The surface covered by this 68-residue minibinder takes in several β-strands of a bilaterian GMP reductase, together with the helices and loops beside them. The target sequence may represent just one domain of the enzyme. All structures and binding outcomes described here come from computation, and none from experiment.

Target sequence: MDTVGTFEMAEALLPHKLFTTIHKHYSVEEWKEFHAKFRETPMFNNVAVSSGISDRDLEKLRDICTAVPDLDYICIDVANGYSESFIDFIRKVREEYPRHTIMAGNVVTGEMVEELLITGADIIKVGIGPGSVCTTRKKAGVGYPQLSAVCCF

Starting binder: QDEDDIRIFESDDLIIVQFGRDIWIITRKNKPKKRTFVAGPHDGLFAFAPPDSSPEEIKKIFKEFLSQ

Here is the predicted structure of the unmutated complex.
């Protein structure tokens, strides 16, 4: 996962209309260097900064967004989808960054998707986790009925 | 996963791109950077389509992405 979302990958993919979520392990200084190299290109329309949901992750996200004002996309990834901490983090990011596009995932249920949308995420990644394909059928559709029709397939 | 497994669902607020059984990208439509995101086989890589793209155009972008 971390090896795909690299600055080198984003650089190689820039001419190909591909979007890269950059992994969370680059330093603020590495982000500054990347920004300086590509500020005159459309690069920052094609990348997201990734973050986990700890207090340290939030501090780092703030530092990166300050250092790279051209970033428009924030991706918030957790290994296991829903938790109140995850939702609380999304709410904080939406409040602090009202104009940024927030990508969130990976989640596995329509209930989680609905909660993320209500909280302010804009793009939701849904992937099968190792254990549970069918849990969305029971709860999907509250608030977003169209999710019930698609998430159970 | 072939092209016939791509399904697109659209409402006033959302566009949903499903490919295969397992991978879905849900995109809210009313944002300043009105793009539709199409997931690829690798976590962290996405194709995207302009906001006025039809379902057929989105499927074409996905097929081109997979052929790379």

At the start, binder W24, I26 and R28 pair backbone to backbone with target V126, I124 and D122, while binder G44 and F46 pair with target T21 and F19. Each variant is built from and compared with the template, the best design so far, which is initially the starting binder.

## Variant 1: position 18

Q18->E is predicted to be damaging. The binder's glutamine only grazes target F153, and the glutamate makes no steady contact. Elsewhere, binder S11 loses its hydrogen bond to target Q146, and binder L14 and D22 disengage from target Y144 and I128. A charge may be unwelcome near this largely nonpolar patch, although the local contacts explain little.

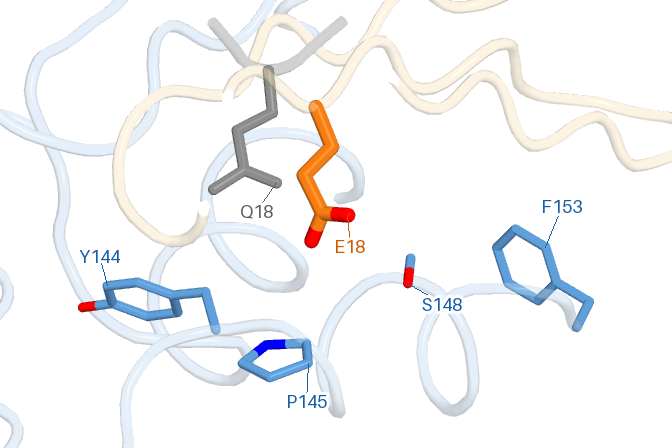
Q18->E near target Y144, P145, S148 and F153, with the old side chain gray, the new one orange and target residues blue. Only one of the repeated predictions is pictured each time, with dashes for its possible hydrogen bonds; the text follows the consensus of the predictions, so the two can differ.

## Variant 2: positions 46, 47 and 68

With F46->L, A47->P and Q68->D, predicted affinity falls sharply. The model cannot place the binder reliably. In the template, binder F46 lies against target F19, T21, M103 and K125, whereas A47 and Q68 hardly reach the target. Leucine may underfill the F46 site, and proline may distort the strand, but their effects cannot be separated.

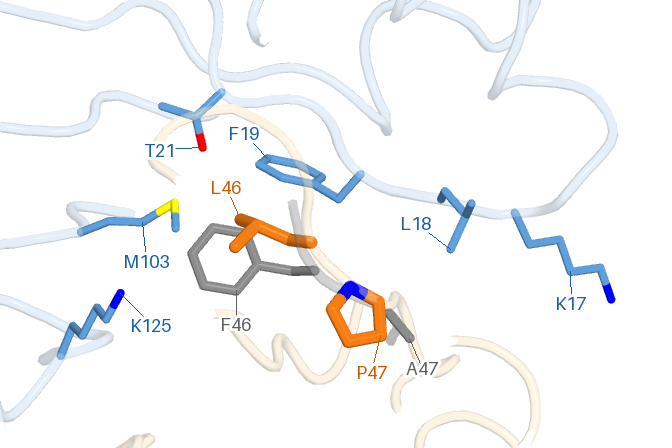
F46->L and A47->P beside target L18, F19, T21, M103 and K125.

## Variant 3: positions 24 and 25

The pair W24->Y and I25->Y is predicted to be neutral, and the template stays. The binder shifts: Y24 keeps the backbone bond to target V126 but exchanges target V150 and C151 for I128 and V133, while Y25 still meets target K125. Binder T27 gains a hydrogen bond to the backbone of target D122, and binder L14 leaves target L117 and Q146. The gains and losses appear to cancel.

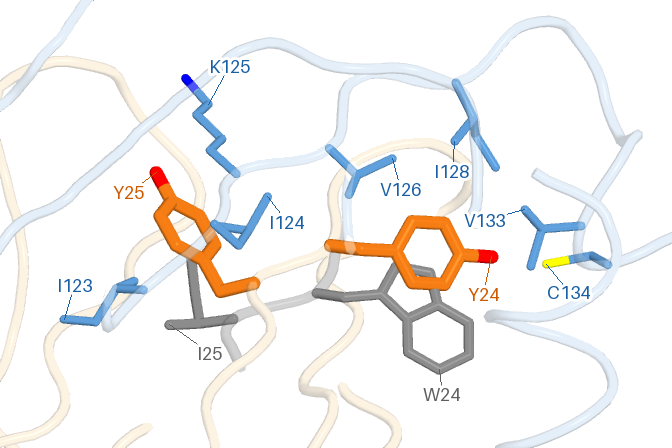
W24->Y and I25->Y with target K125, V126, I128 and V133.

## Variant 4: positions 44, 45 and 58

Predicted binding is essentially unchanged by G44->N, L45->V and I58->V, so none is adopted. Binder N44 keeps glycine's backbone bond to target T21, adds two more hydrogen bonds to that residue and reaches target V4 and G5. Next door, the shorter V45 retains target L13 and gains L18, but gives up V4 and T20, which may offset any benefit. Binder position 58 has no steady target contact.

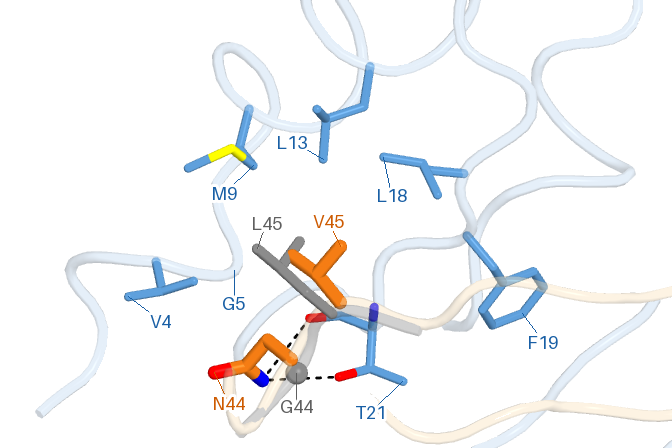
G44->N and L45->V among target V4, G5, L13, L18 and T21.

## Variant 5: positions 34 and 44

Combining K34->E with G44->N is predicted to be advantageous, and this becomes the template. Binder K34 has no steady partner, whereas E34 hydrogen-bonds to target Y73 and T101, whose hydroxyls suit a carboxylate. N44 repeats its contacts from variant 4, now with binder L45 intact. The salt bridge from binder K33 to target D72 is lost. The new hydrogen bonds plausibly outweigh it, but neither mutation is tested alone.

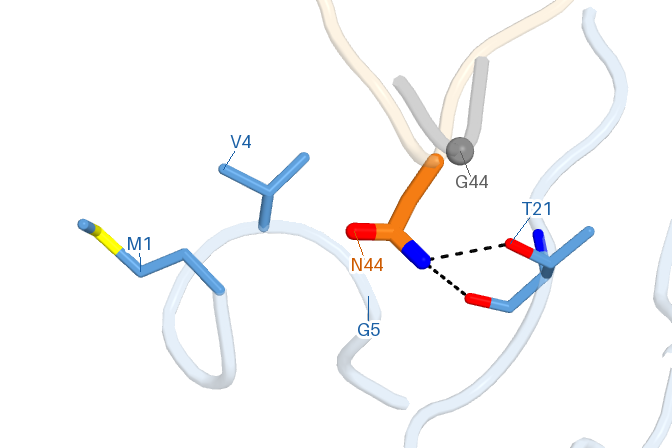
G44->N beside target M1, V4, G5 and T21.

## Variant 6: position 23

I23->T is predicted to be tolerated, without a gain, and is not carried forward. Both side chains merely brush target V126. Threonine is also β-branched and suits a strand, so its added polarity probably matters little at so marginal a contact.

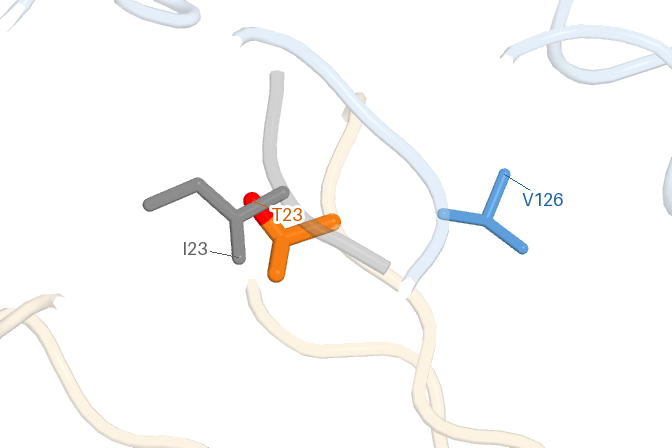
I23->T next to target V126.

## Variant 7: positions 13, 43 and 44

A binder carrying D13->F, D43->N and N44->L is far less likely to bind, by the model. No dependable complex emerges. The two binder aspartates have only glancing contacts in the template, but N44 is hydrogen-bonded to target T21. Leucine cannot replace the amide's bonds, which is a plausible cause, though the other mutations may contribute.

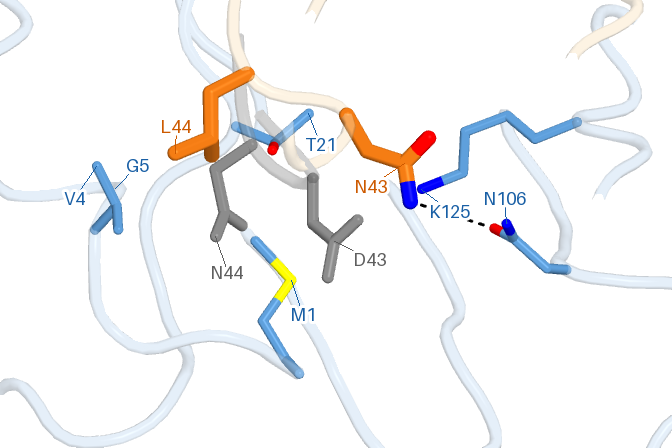
N44->L and D43->N near target V4, G5, T21 and K125.

## Variant 8: position 37

For F37->V, predicted binding is reduced. The binder's phenylalanine spans target F19, Y73, M103 and I123, and valine reaches only I123. The hydrogen bond from binder R35 to target N46 also disappears. This single change suggests that the broad hydrophobic patch needs a large side chain to cover it.

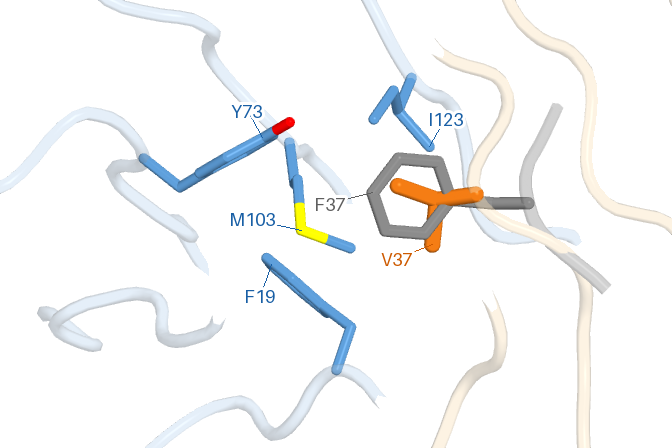
F37->V facing target F19, Y73, M103 and I123.

## Variant 9: positions 22 and 44

Together, D22->L and N44->S are predicted to be deleterious. Binder L22 loses the aspartate's backbone bond to target I128. S44 still hydrogen-bonds to target T21, but less extensively, and misses target V4 and G5. The binder also slips, with its I23 replacing W24 as the backbone partner of target V126. This altered strand register may account for part of the loss.

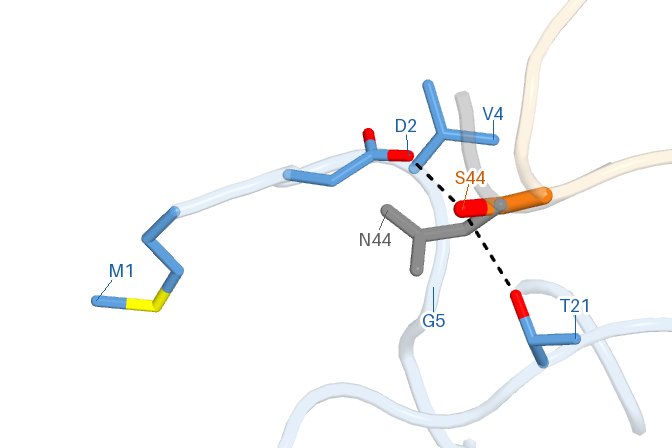
N44->S with target V4, G5 and T21.

## Variant 10: positions 35 and 65

R35->L with F65->L is predicted to be severely damaging. The binder's position becomes uncertain. In the template, binder R35 hydrogen-bonds to target N46, Y73 and the backbone of N45, a polar site that leucine's side chain cannot satisfy. Binder F65, on the helix, rests against target L18. Either loss could be responsible.

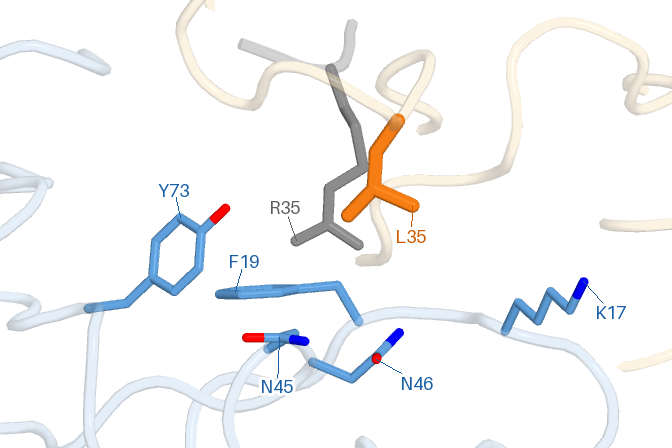
R35->L near target N45, N46 and Y73.

## Variant 11: positions 21 and 37

Predicted affinity falls steeply with R21->G and F37->T. No credible docked arrangement is found. Threonine is small, like the valine of variant 8, and more polar, so it probably covers the patch around target F19 and M103 poorly. Binder R21 only skims target I128, but glycine could also loosen that binder loop.

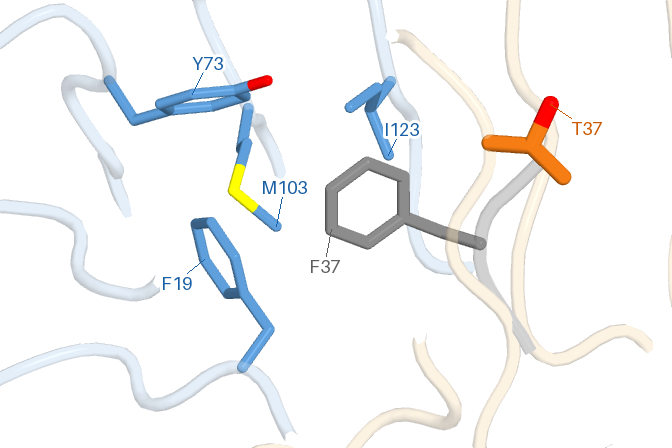
F37->T, with the variant laid onto the earlier design's pose, beside target F19, Y73, M103 and I123.

## Variant 12: positions 22, 43 and 55

With D22->E, D43->P and P55->A, the design is more likely to bind, by the model, and all three enter the template. Binder E22 gives up the backbone bond to target I128 and only lightly contacts that region. Binder P43 now sits against target I128 and G129, and binder I16 gains target L147, although binder S11 loses its bond to target Q146. A55 has no steady target contact. Proline's nonpolar ring may suit I128, but no mutation can be credited individually.

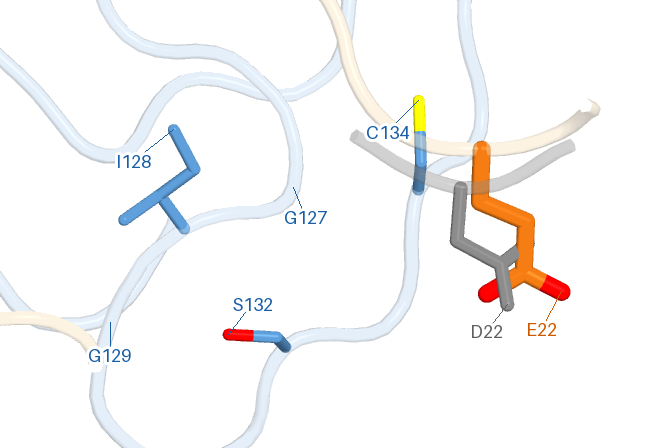
D22->E near target G127, I128, S132 and C134.

## Variant 13: positions 22 and 28

E22->H and R28->L leave predicted binding greatly reduced. The model settles on no trustworthy placement. Binder E22 is peripheral, whereas R28 forms a salt bridge with target D122 and hydrogen-bonds to target Y144 and the backbones of L117 and A121. Losing the guanidinium group is the likelier cause, although it is not tested alone.

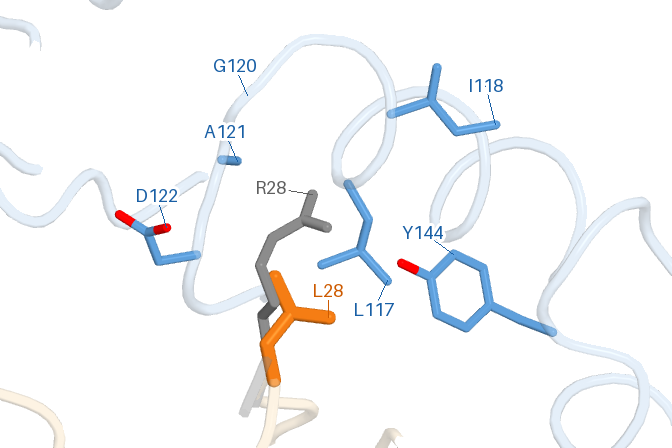
R28->L among target L117, A121, D122 and Y144.

## Variant 14: position 31

K31->I is predicted to be strongly deleterious. The binder's lysine hydrogen-bonds to target T101, whereas isoleucine lies against target I123. The register slips as in variant 9, and binder F9 and L14 lose target V150 and L117. The new hydrophobic contact seems to come at the expense of the wider interface.

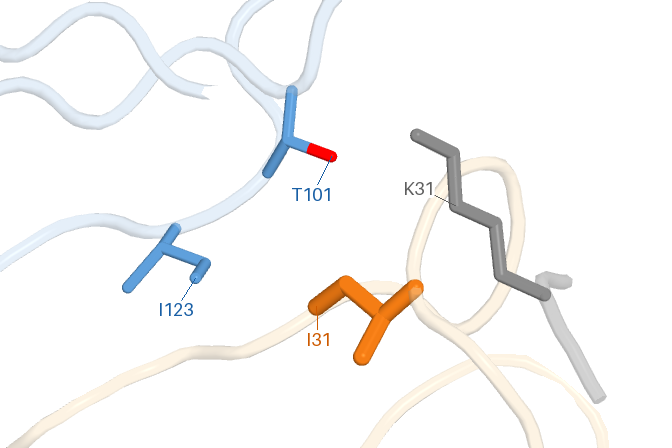
K31->I, with the old binder laid onto the new pose, near target T101 and I123.

## Variant 15: position 48

Predicted affinity rises with F48->L, which joins the template. Both side chains contact target F19, so an aromatic ring appears unnecessary here. Binder S11 recovers its hydrogen bond to target Q146, while binder F46 loses target M103. These small changes do not clearly explain the gain.

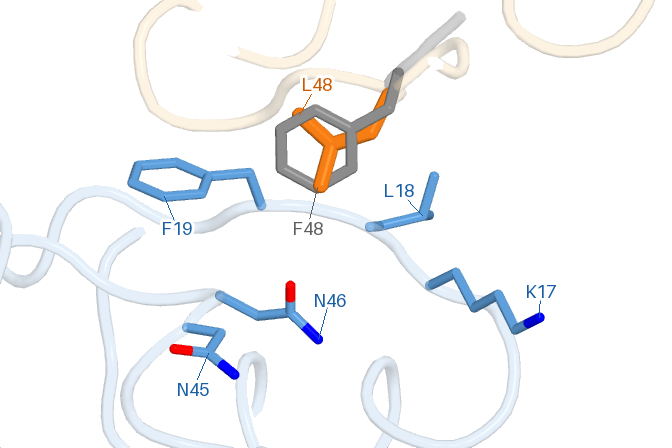
F48->L beside target K17, L18, F19 and N46.

## Variant 16: position 38

After V38->P, the design is much less likely to bind, by the model. Its placement is no longer reliable, even though binder V38 has no steady target contact. Proline lacks a backbone NH and may disrupt the binder strand that presents F37, so the cause probably lies in the fold.

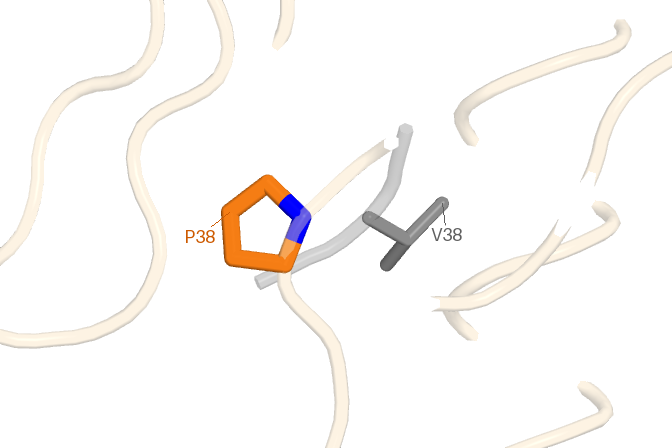
V38->P, with no target residue close enough to be drawn.

## Variant 17: position 9

Predicted binding is markedly reduced by F9->R. The binder's phenylalanine lies against target V150, while arginine scarcely reaches target A149 and F153. Binder I23 again displaces W24 opposite target V126. A charged side chain appears to be a poor substitute on this nonpolar surface.

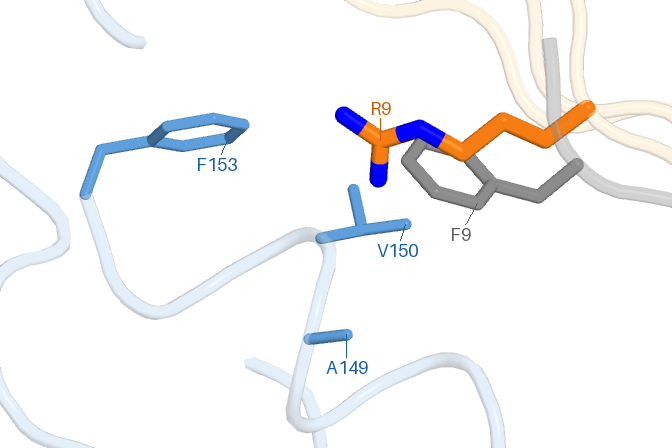
F9->R near target A149, V150 and F153.

## Variant 18: positions 11 and 30

S11->E and N30->R are together predicted to be highly damaging. Binder S11 hydrogen-bonds to target Q146, while E11 bonds to the backbone of target Q146 and L147. Binder R30 turns a faint contact with target D122 into a salt bridge, but also approaches the like charge of target R94. The register slips once more, suggesting that the added bonds do not compensate for the repulsion and displaced strand.

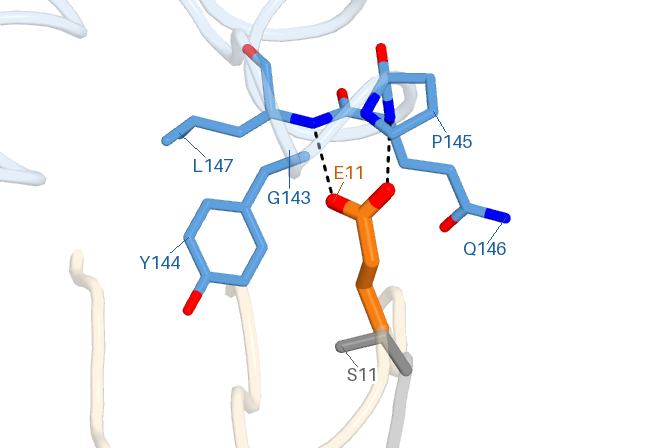
S11->E alongside target Y144, P145, Q146 and L147.

## Final design and target preferences

The best design overall is variant 15, which carries D22->E, K34->E, D43->P, G44->N, F48->L and P55->A. Its predicted binding is greatly improved over the start, and its interface is modelled with confidence.

Final binder: QDEDDIRIFESDDLIIVQFGREIWIITRKNKPKERTFVAGPHPNLFALAPPDSSAEEIKKIFKEFLSQ

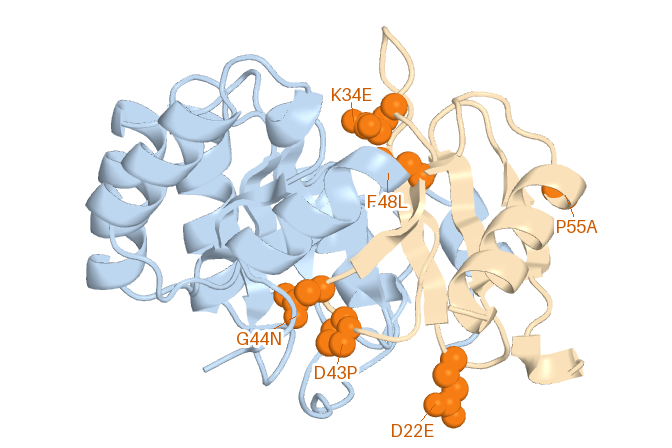
The final complex, with the target pale blue, the binder pale orange and side chains that differ from the start as orange spheres.

The predictions favor two stretches of backbone pairing: binder positions 24, 26 and 28 with target V126, I124 and D122, and binder positions 44 and 46 with target T21 and F19. Around these, they favor large hydrophobic side chains at binder 37, over target F19, M103 and I123, and at binder 9, against target V150. Leucine is preferred to phenylalanine at 48. The best design also keeps aromatics at 24 and 46.

The favored polar binder residues are R28 at target D122, E34 and R35 around target Y73, and N44 at target T21, although the evidence for each comes from combined mutations. The predictions argue against shrinking F37, charging positions 9 or 18, replacing K31 with isoleucine, and putting proline in a strand, as at 38. They also disfavor changes that slide binder residue 23 opposite target V126, even when those changes bring new contacts.